A proline flanked by acidic residues sits in a loop at the antibody's modelled site on a YCII-related domain-containing protein from Actinomycetota. The binder is an antibody Fv, followed here through a ranked series of variants. All structures are computed, and every verdict on binding is a prediction drawn from a modelled interface rather than a measurement.

The target sequence is: MAEVVVEIHVPMVPVSGPHLWIDRIEEFLTELEEGGDVEVPDDGEEFGDVYVFLLGGAGEEELLAAASRAVSLPDVPAGAFAMVTDDEAPEWGLGRRVDLPLR

The starting design is: VH: EVQLVQSGAEVKKPGASVKVSCKASGYTSTRDITHWVRQAPGQGLEWIGGIRPYRGRTYYRRKFQGRVTMTADTSTSTVYMELSSLRSEDTAVYYCARGAPMMYFPRYGFAYWGQGTLVTVSS VL: DVQVTQSPSSLSASVGDRVTITCRSSQSIDPKSVTKGLSWYLHKPGKAPQLLIYDISKRASGVPDRFSGSGSGTDFTLTISSLQPEDFATYYCLQSSRTTSTFGQGTKVEIK

Predicted structure:
């Protein structure tokens, strides 16, 4: 049975220096995983014009709430969105789009 | 169809290093993890670690931390495992392995295996 | 440090017998987990290991129906419903996570 996966897509905005928000989101998600709230099924990576982070191991509502918190961290570029998909999807960017942060 | 081909057998003295290669052919992805597993004579299978070729992220079993280095050359679809400070206990057949294409989450296991590389460490 | 223990360490059986091998992990595997898995392998001398079962109970491509996997929590089972001459081998379970994997110590199945 396929399990829910949420992809967090964050636009890569050109900056001088490192994209510190990538590390900040990764650290935040790692803390949630250590607390048992969610799972991080793979490392994040660049995907076209966005950077993608993965979440799983909980219900859709919990994963979307975690995604919304992640993109609300300091200096995260605007225009983020989630794709609600599953662990059998053949590629990223499939499934249902949800704008982030949540209202 | 993925095929993994490893470099040939090696004979080394204690204290030396060995570097084993694993070349993938067929469909490959930078998101796939290549794992290294060994079997010493009379022993079971032992996971050593893995590498994801994109940006070279590595994961090492704690026992090997400090002695193993894994690297990747994405232009040739080849990964390498180097084990240093060799001891006779490191004599083993070393395998590379990975999941099926696009099925790289841990639940899918290791579907493809290299043929194995015998490393012999003797005085 | 995940520990994985198989039992028995070895067994002898006749062609046609039902064979059961167990695997116990020190960490529970949530059925909804996307970061943890339990898989089973067959290994014969001189050959690479072969994946039999992934995700606890799913049969890998080309694996005969006589192989099945089951279990939950910390306890998992590989069953061979009718042992065939080609099934003598050593069997391993593997507990996988995103960052580490641990093999059981192996179960040698000898054909009488």
């Amino acid at each position: 049975m396929a399990e829910v996966v949420v992809e967090i897509h964050v636009p890569m905005v050109p900056v001088s220096g490192p994209h510190l928000w990538i590390d900040r989101i990764e650290e935040f998600l790692t803390e949630l995983e250590e607390g048992g709230d969610v799972e991080v099924p793979d490392d994040g990576e660049e995907f076209g014009d966005v950077y993608v982070f993965l979440l799983g191991g909980a219900g859709e509502e919990e994963l979307l709430a975690a995604a919304s918190r992640a993109v609300s961290l300091p200096d995260v570029p605007a225009g983020a969105f989630a794709m609600v998909t599953d662990d059998e999807a053949p590629e990223w960017g499939l499934g249902r789009r949800v704008d982030l942060p949540l209202r | 169809e993925v095929q993994l081909v490893q470099s040939g057998a090696e004979v080394k003295k204690p204290g030396a290093s060995v570097k084993v290669s694993c070349k993938a052919s067929g469909y490959t992805s930078t998101r796939d993890i290549t794992h290294w597993v060994r079997q010493a004579p009379g022993q079971g299978l032992e996971w050593i670690g893995g590498i994801r070729p994109y940006r070279g992220r590595t994961y090492y079993r704690r026992k090997f931390q400090g002695r193993v280095t894994m690297t990747a050359d994405t232009s040739t679809s080849t990964v390498y495992m180097e084990l240093s400070s060799l001891r006779s206990e490191d004599t083993a057949v070393y395998y590379c392995a990975r999941g099926a294409p696009m099925m790289y989450f841990p639940r899918y296991g290791f579907a493809y295996w290299g043929q194995g590389t015998l490393v012999t460490v003797s005085s | 440090d995940v520990q994985v223990t198989q039992s028995p360490s070895s067994l002898s059986a006749s062609v046609g017998d039902r064979v059961t091998i167990t695997c116990r992990s020190s960490q529970s595997i949530d059925p909804k987990s996307v970061t943890k898995g339990l898989s089973w392998y067959l290994h014969k001398p001189g050959k690479a290991p072969q994946l039999l079962i992934y995700d606890i109970s799913k049969r890998a491509s080309g694996v005969p129906d006589r192989f099945s996997g089951s279990g939950s929590g910390t306890d998992f089972t590989l069953t061979i419903s009718s042992l065939q001459p080609e099934d003598f081998a050593t069997y391993y379970c593997l507990q996988s996570s995103r960052t580490t994997s641990t093999f059981g110590q192996g179960t040698k199945v000898e054909i009488k």

Binder residues are marked heavy or light and are numbered sequentially along each chain, not by an antibody scheme; unmarked residues belong to the target. Each variant is made from and compared with the reference, the best design up to that point.

The first mutation, light R98W, replaces a CDR-L3 arginine that forms salt bridges with E33 and D43, hydrogen-bonds to the V40 backbone and lies against P41 and D42. The variant is predicted to bind far worse. It has no reliable modelled pose, but a bulky, neutral indole is plausibly a poor substitute for a flexible cation between two carboxylates.

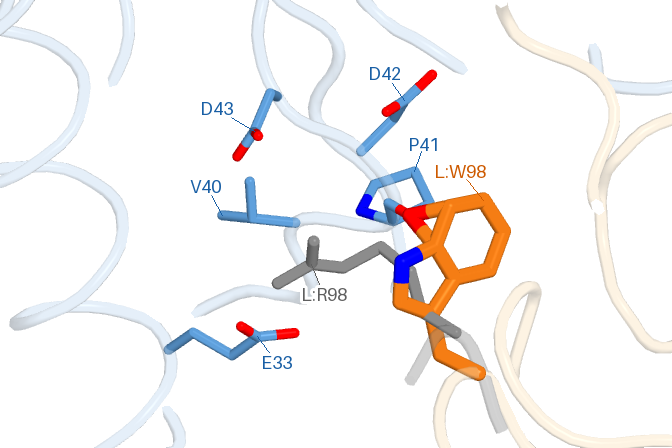
Light R98W is shown with the old side chain in gray, the new one in orange, and target E33, V40, P41, D42 and D43 in blue. These views use one predicted model apiece and draw its polar contacts as dashes; some don't hold up in repeat predictions, and the text doesn't count them.

In CDR-L1, light V34F enlarges a valine that rests against E3, P41 and G56 while its backbone hydrogen-bonds to E39. The result is a poorer predicted binder. Phenylalanine keeps the packing and also reaches V5 and D87, but the bond to E39 disappears, as does one from heavy Y108 to the D87 backbone. The rigid ring seems to gain its extra contact at the expense of polar geometry.

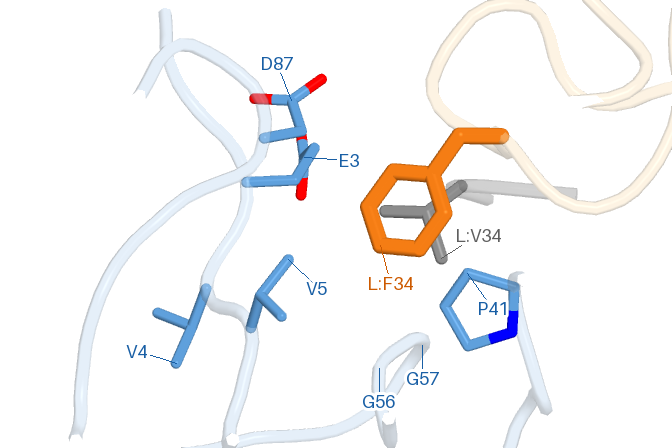
Light V34F is shown among target E3, V5, P41, G56 and D87.

Heavy R107K/light V34Y puts a tyrosine at the same site and alters the CDR-H3 arginine that packs and pairs with D87. This combination is expected to be a much weaker binder, and it cannot be placed on the target with confidence. Crowding by another aromatic ring is a reasonable suspicion, although the two mutations cannot be judged separately.

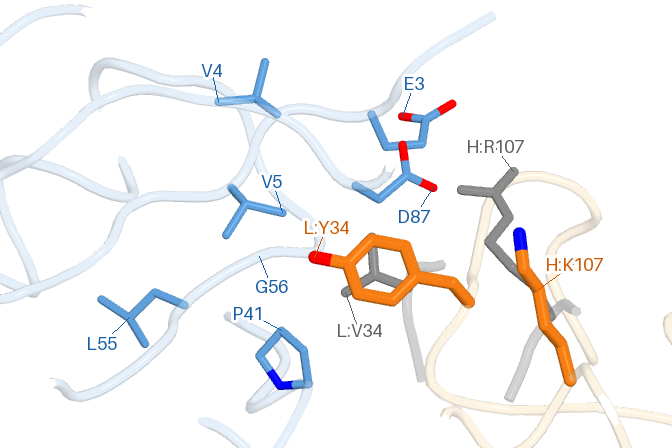
Heavy R107K/light V34Y appears with target E3, V5, P41, G56 and D87.

Light K32R exchanges one cation for another at a CDR-L1 position that touches E3. The mutation is predicted to be harmless but brings no gain, so the reference stands. Arginine only grazes E3, E39 and G57, while some heavy-chain packing rearranges. With the charge conserved and no salt bridge formed, there is apparently little to distinguish the two side chains.

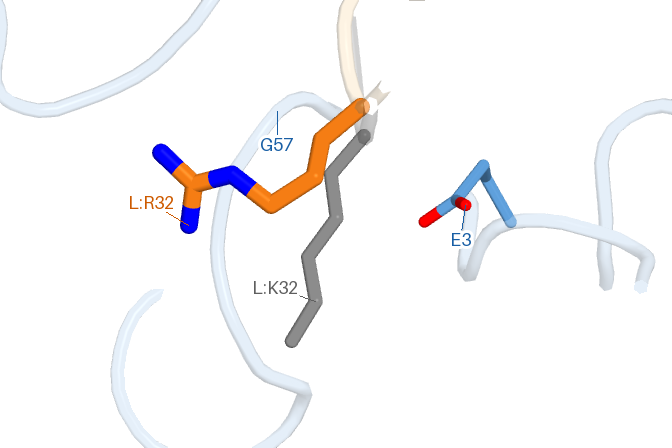
Light K32R is drawn beside target E3 and G57.

Heavy Y54D places an acid in CDR-H2, where the tyrosine leans on E45. Predicted binding is essentially unchanged, and the mutation is not kept. The aspartate lies close to the like charge of E45, and heavy Y59 loses its hydrogen bond to D43. New contacts may compensate, among them a bond from heavy R55 to the G44 backbone and packing of heavy M103 against E88.

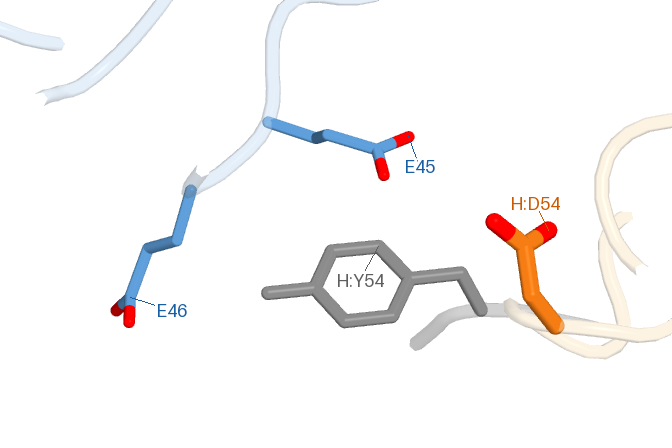
Heavy Y54D is drawn beside target E45 and E46.

Light V34L lengthens the valine that contacts E3, E39, P41 and G56. This variant is a better predicted binder and becomes the reference. Leucine packs against E3, P41 and now D87, with G56 no longer a clear contact, and it preserves the backbone hydrogen bond to E39. A flexible aliphatic chain probably fills the space more fully than valine without the disturbance caused by phenylalanine.

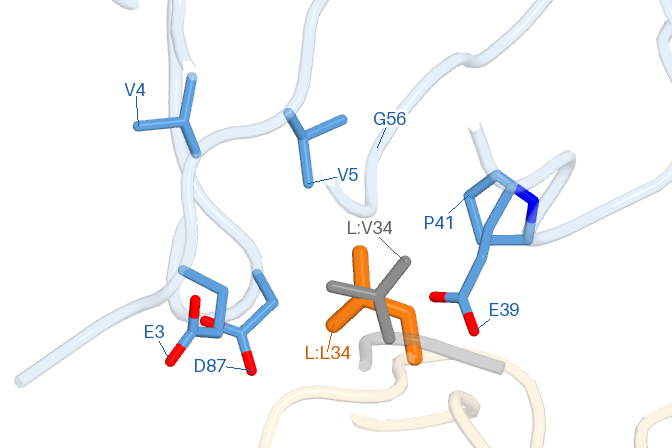
Light V34L is shown among target E3, E39, P41, G56 and D87.

Heavy R55Y/light R98M removes two arginines: in the current reference, the first lies against E45 and the second pairs with D43. The variant is predicted to bind far worse, and no dependable pose emerges. Losing two positive charges opposite an acidic surface is a likely cause, though the share of each is unknown.

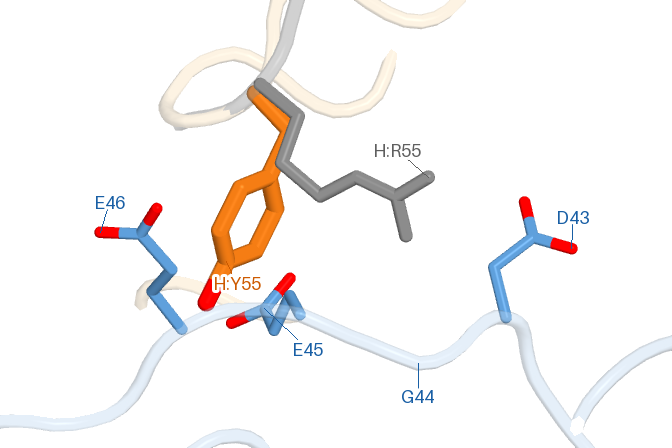
Heavy R55Y is laid onto the earlier design's pose, near target D43, G44, E45 and E46.

Light L34E introduces a carboxylate where leucine packs between E3, P41 and D87. It is predicted to be very harmful. The model yields no trustworthy contacts, but glutamate would presumably give up hydrophobic packing on the proline while being repelled by the neighbouring acids.

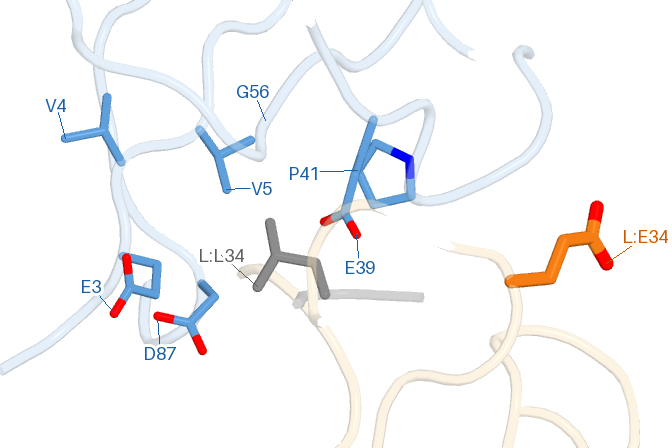
Light L34E is laid onto the earlier design's pose, among target E3, E39, P41, G56 and D87.

With light R98K, the arginine paired with D43 becomes a lysine. The variant is expected to be a stronger binder and is carried forward, with light V34L, as the reference. Lysine forms a salt bridge with E33 instead and hydrogen-bonds to the V40 backbone. Its compact ammonium group may fit between these partners more easily than a broad guanidinium, while retaining the charge that tryptophan and methionine lack.

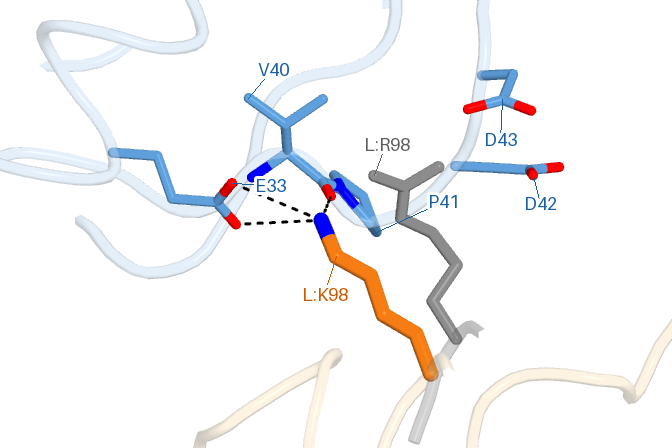
Light R98K appears with target E33, V40, P41, D42 and D43.

Heavy Y104K/light S33E changes a CDR-H3 tyrosine that now only brushes D42 and a CDR-L1 serine that hydrogen-bonds to E39. The pair is predicted to be harmful. The lysine makes only glancing contact with D42 and W92, while the glutamate loses the hydrogen bond and presses its charge close to E39. That repulsion is a plausible explanation, but loss of the aromatic ring may also contribute.

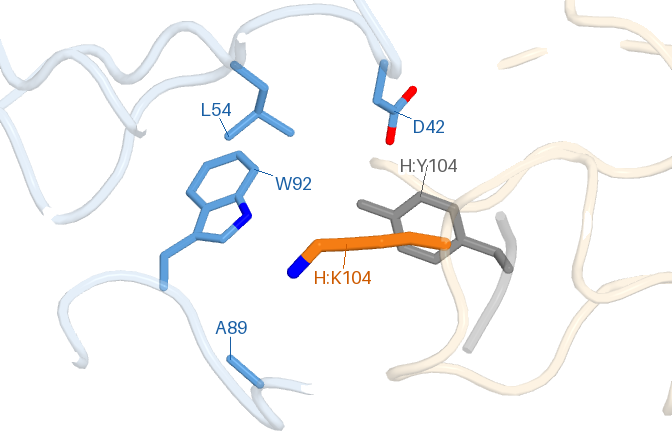
Heavy Y104K is shown with target D42, L54, A89 and W92.

Heavy Y104F/light T35R alters the same tyrosine near D42, together with a CDR-L1 threonine that touches and hydrogen-bonds to E39. This variant is predicted to bind worse. Yet the phenylalanine packs against D42 and W92, and the arginine forms salt bridges with E33 and E39. Apart from lost packing between heavy Y108 and D87, the contacts do not explain the result.

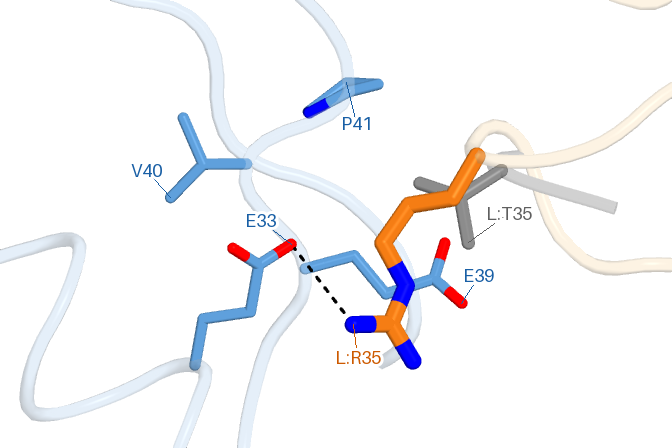
Light T35R is shown with target E33, E39, V40 and P41.

Light K98H substitutes an imidazole for the lysine that links E33 and the V40 backbone. A weaker binder is expected. Histidine makes neither interaction and merely skims V40 and P41. Being shorter and mostly uncharged at neutral pH, it probably lacks both the reach and the charge that suit this position.

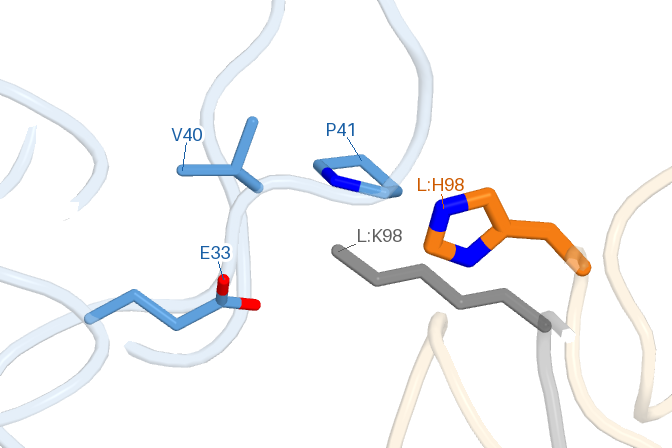
Light K98H is drawn beside target E33, V40 and P41.

Heavy R107E reverses the charge of the CDR-H3 residue paired with D87. The variant is a poorer predicted binder. Glutamate finds no stable partner on the target, and new contacts from heavy Y104 to E7 and W92 apparently fail to make up for the missing salt bridge.

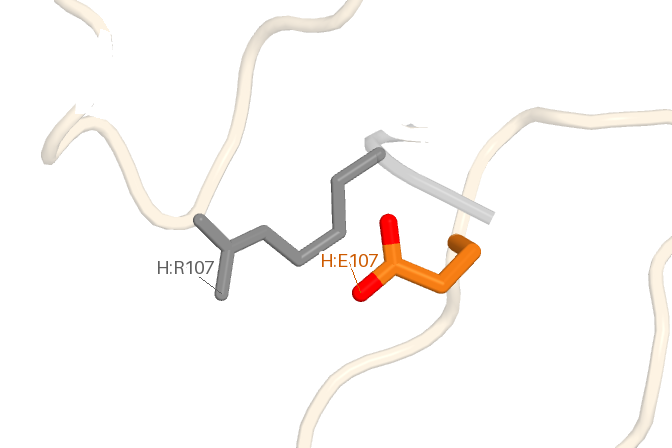
Heavy R107E is shown with the earlier binder laid onto the variant's pose.

Heavy R52K/P101R changes a CDR-H2 arginine that pairs with D42 and a CDR-H3 proline with no lasting target contact. Together the mutations are predicted to be helpful, and both enter the reference. The lysine bridges D42 and E45, whereas the new arginine only just reaches D87 and E88. Heavy M103 gains packing against D42 and L54, although heavy Y108 loses its bond to the D87 backbone. The benefit could come from the added salt bridge, the greater positive charge or a loop freed of its proline; neither mutation is tested alone.

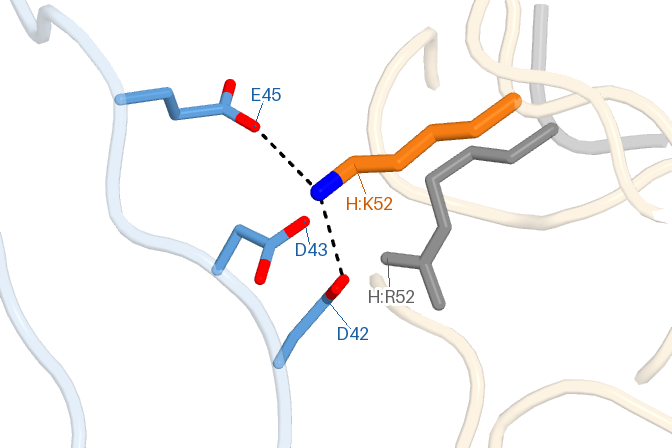
Heavy R52K appears with target D42, D43 and E45.

Heavy R31A/R107N replaces a CDR-H1 arginine that rests on W92 and pairs with E45 and E91, along with the arginine paired with D87. The outcome is a much poorer predicted binder. Alanine offers only a backbone hydrogen bond to E45, and asparagine scarcely meets D87. Losing salt bridges in two loops probably outweighs the hydrogen bonds gained by heavy Y54 and heavy R101, but the cost cannot be divided between the mutations.

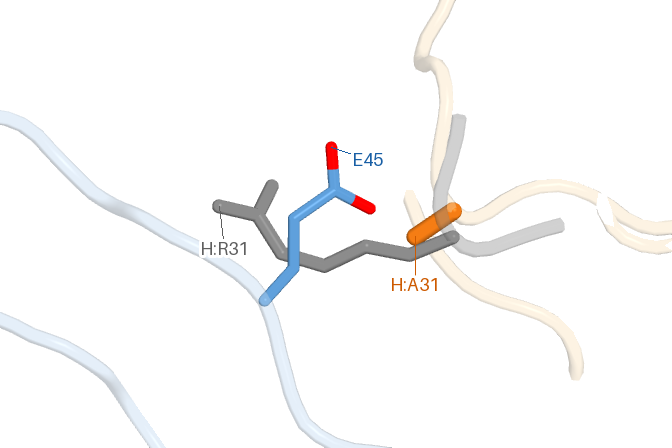
Heavy R31A is shown near target E45, with the earlier binder laid onto the variant's pose.

Light L34G removes the side chain that now fits among E3, P41, G56 and D87, at the residue whose backbone bonds to E39. The variant is expected to be a far weaker binder. Glycine holds no steady contact and the pose shifts, bringing heavy R55 to D23 and heavy R101 to D42. This suggests that the leucine helps fix the register of an interface whose charges can otherwise find alternative partners.

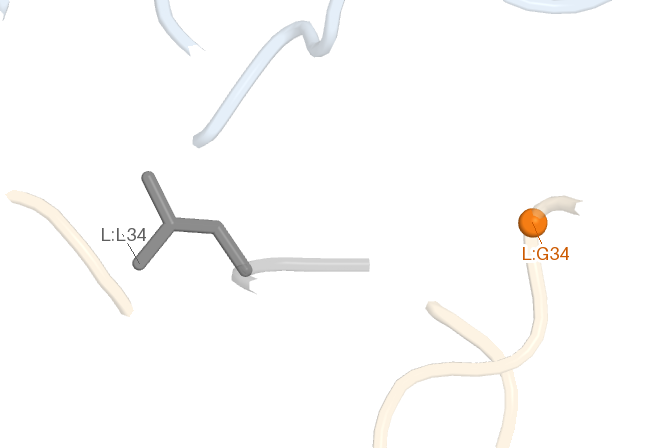
Light L34G is shown with the earlier binder laid onto the variant's pose.

Light T35R, this time alone, replaces the threonine that touches and hydrogen-bonds to E39. It is predicted to bind worse than the reference. Arginine again forms salt bridges with E33 and E39, but heavy R31 loses its bridge to E45, and heavy M102 and heavy M103 lose packing against E91 and D42, respectively. In both variants carrying it, the longer side chain may make its local gains by unsettling heavy-chain contacts.

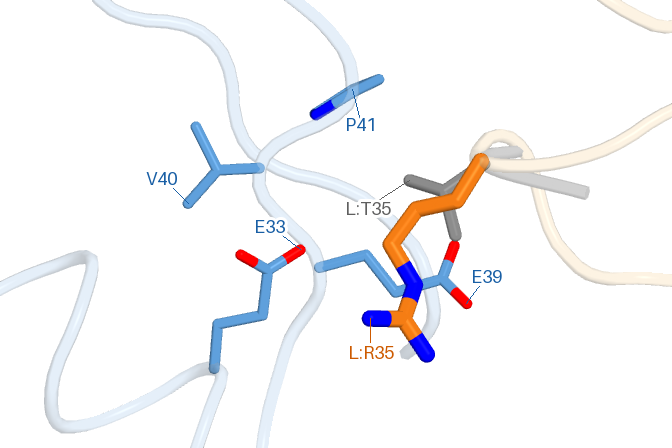
Light T35R is drawn beside target E33, E39, V40 and P41.

The best design of the series combines heavy R52K/P101R with light V34L/R98K. It has a confidently modelled interface and is predicted to bind far better than the starting design.

Its sequence is: VH: EVQLVQSGAEVKKPGASVKVSCKASGYTSTRDITHWVRQAPGQGLEWIGGIKPYRGRTYYRRKFQGRVTMTADTSTSTVYMELSSLRSEDTAVYYCARGARMMYFPRYGFAYWGQGTLVTVSS VL: DVQVTQSPSSLSASVGDRVTITCRSSQSIDPKSLTKGLSWYLHKPGKAPQLLIYDISKRASGVPDRFSGSGSGTDFTLTISSLQPEDFATYYCLQSSKTTSTFGQGTKVEIK

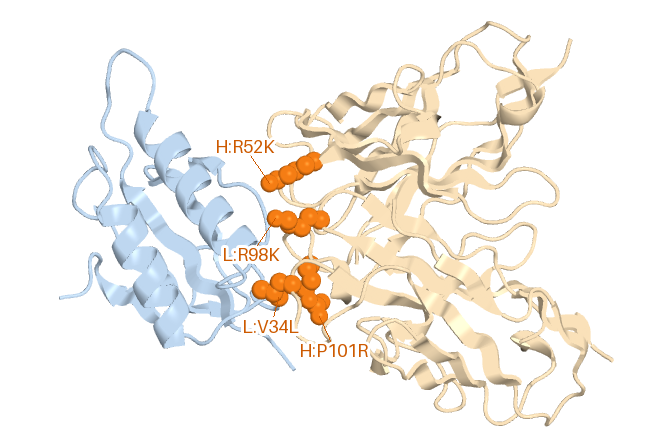
The final complex is shown with the target in pale blue, the binder in pale orange and the side chains that differ from the start as orange spheres.

The predictions favor a binder that meets this acidic surface with well-placed cations around an aliphatic anchor. That anchor is light position 34, where leucine, the best residue tried, packs against P41 and its surroundings while keeping a backbone bond to E39. Light position 98 favors a flexible cation, with lysine preferred for E33 and the V40 backbone. On the heavy chain, the best model pairs heavy R107 with D87, heavy R31 with E45 and E91, heavy K52 with D42 and E45, heavy R55 with E46, and heavy R57 with D43, although only the first is tested in isolation. Heavy M102, heavy M103 and heavy F105, never varied, supply packing around P90, W92, L54 and P41. Small hydroxyl side chains at light positions 33 and 35 suit E39, while light position 32 and heavy position 54 each tolerate the one substitution tried.

The predictions disfavor an aromatic ring, an acid or glycine at light position 34, an uncharged residue at light position 98, and an acid at heavy position 107 or, less certainly, light position 33. They also argue against adding positive charge indiscriminately: arginine at light position 35 makes new salt bridges and still gives a poorer predicted binder.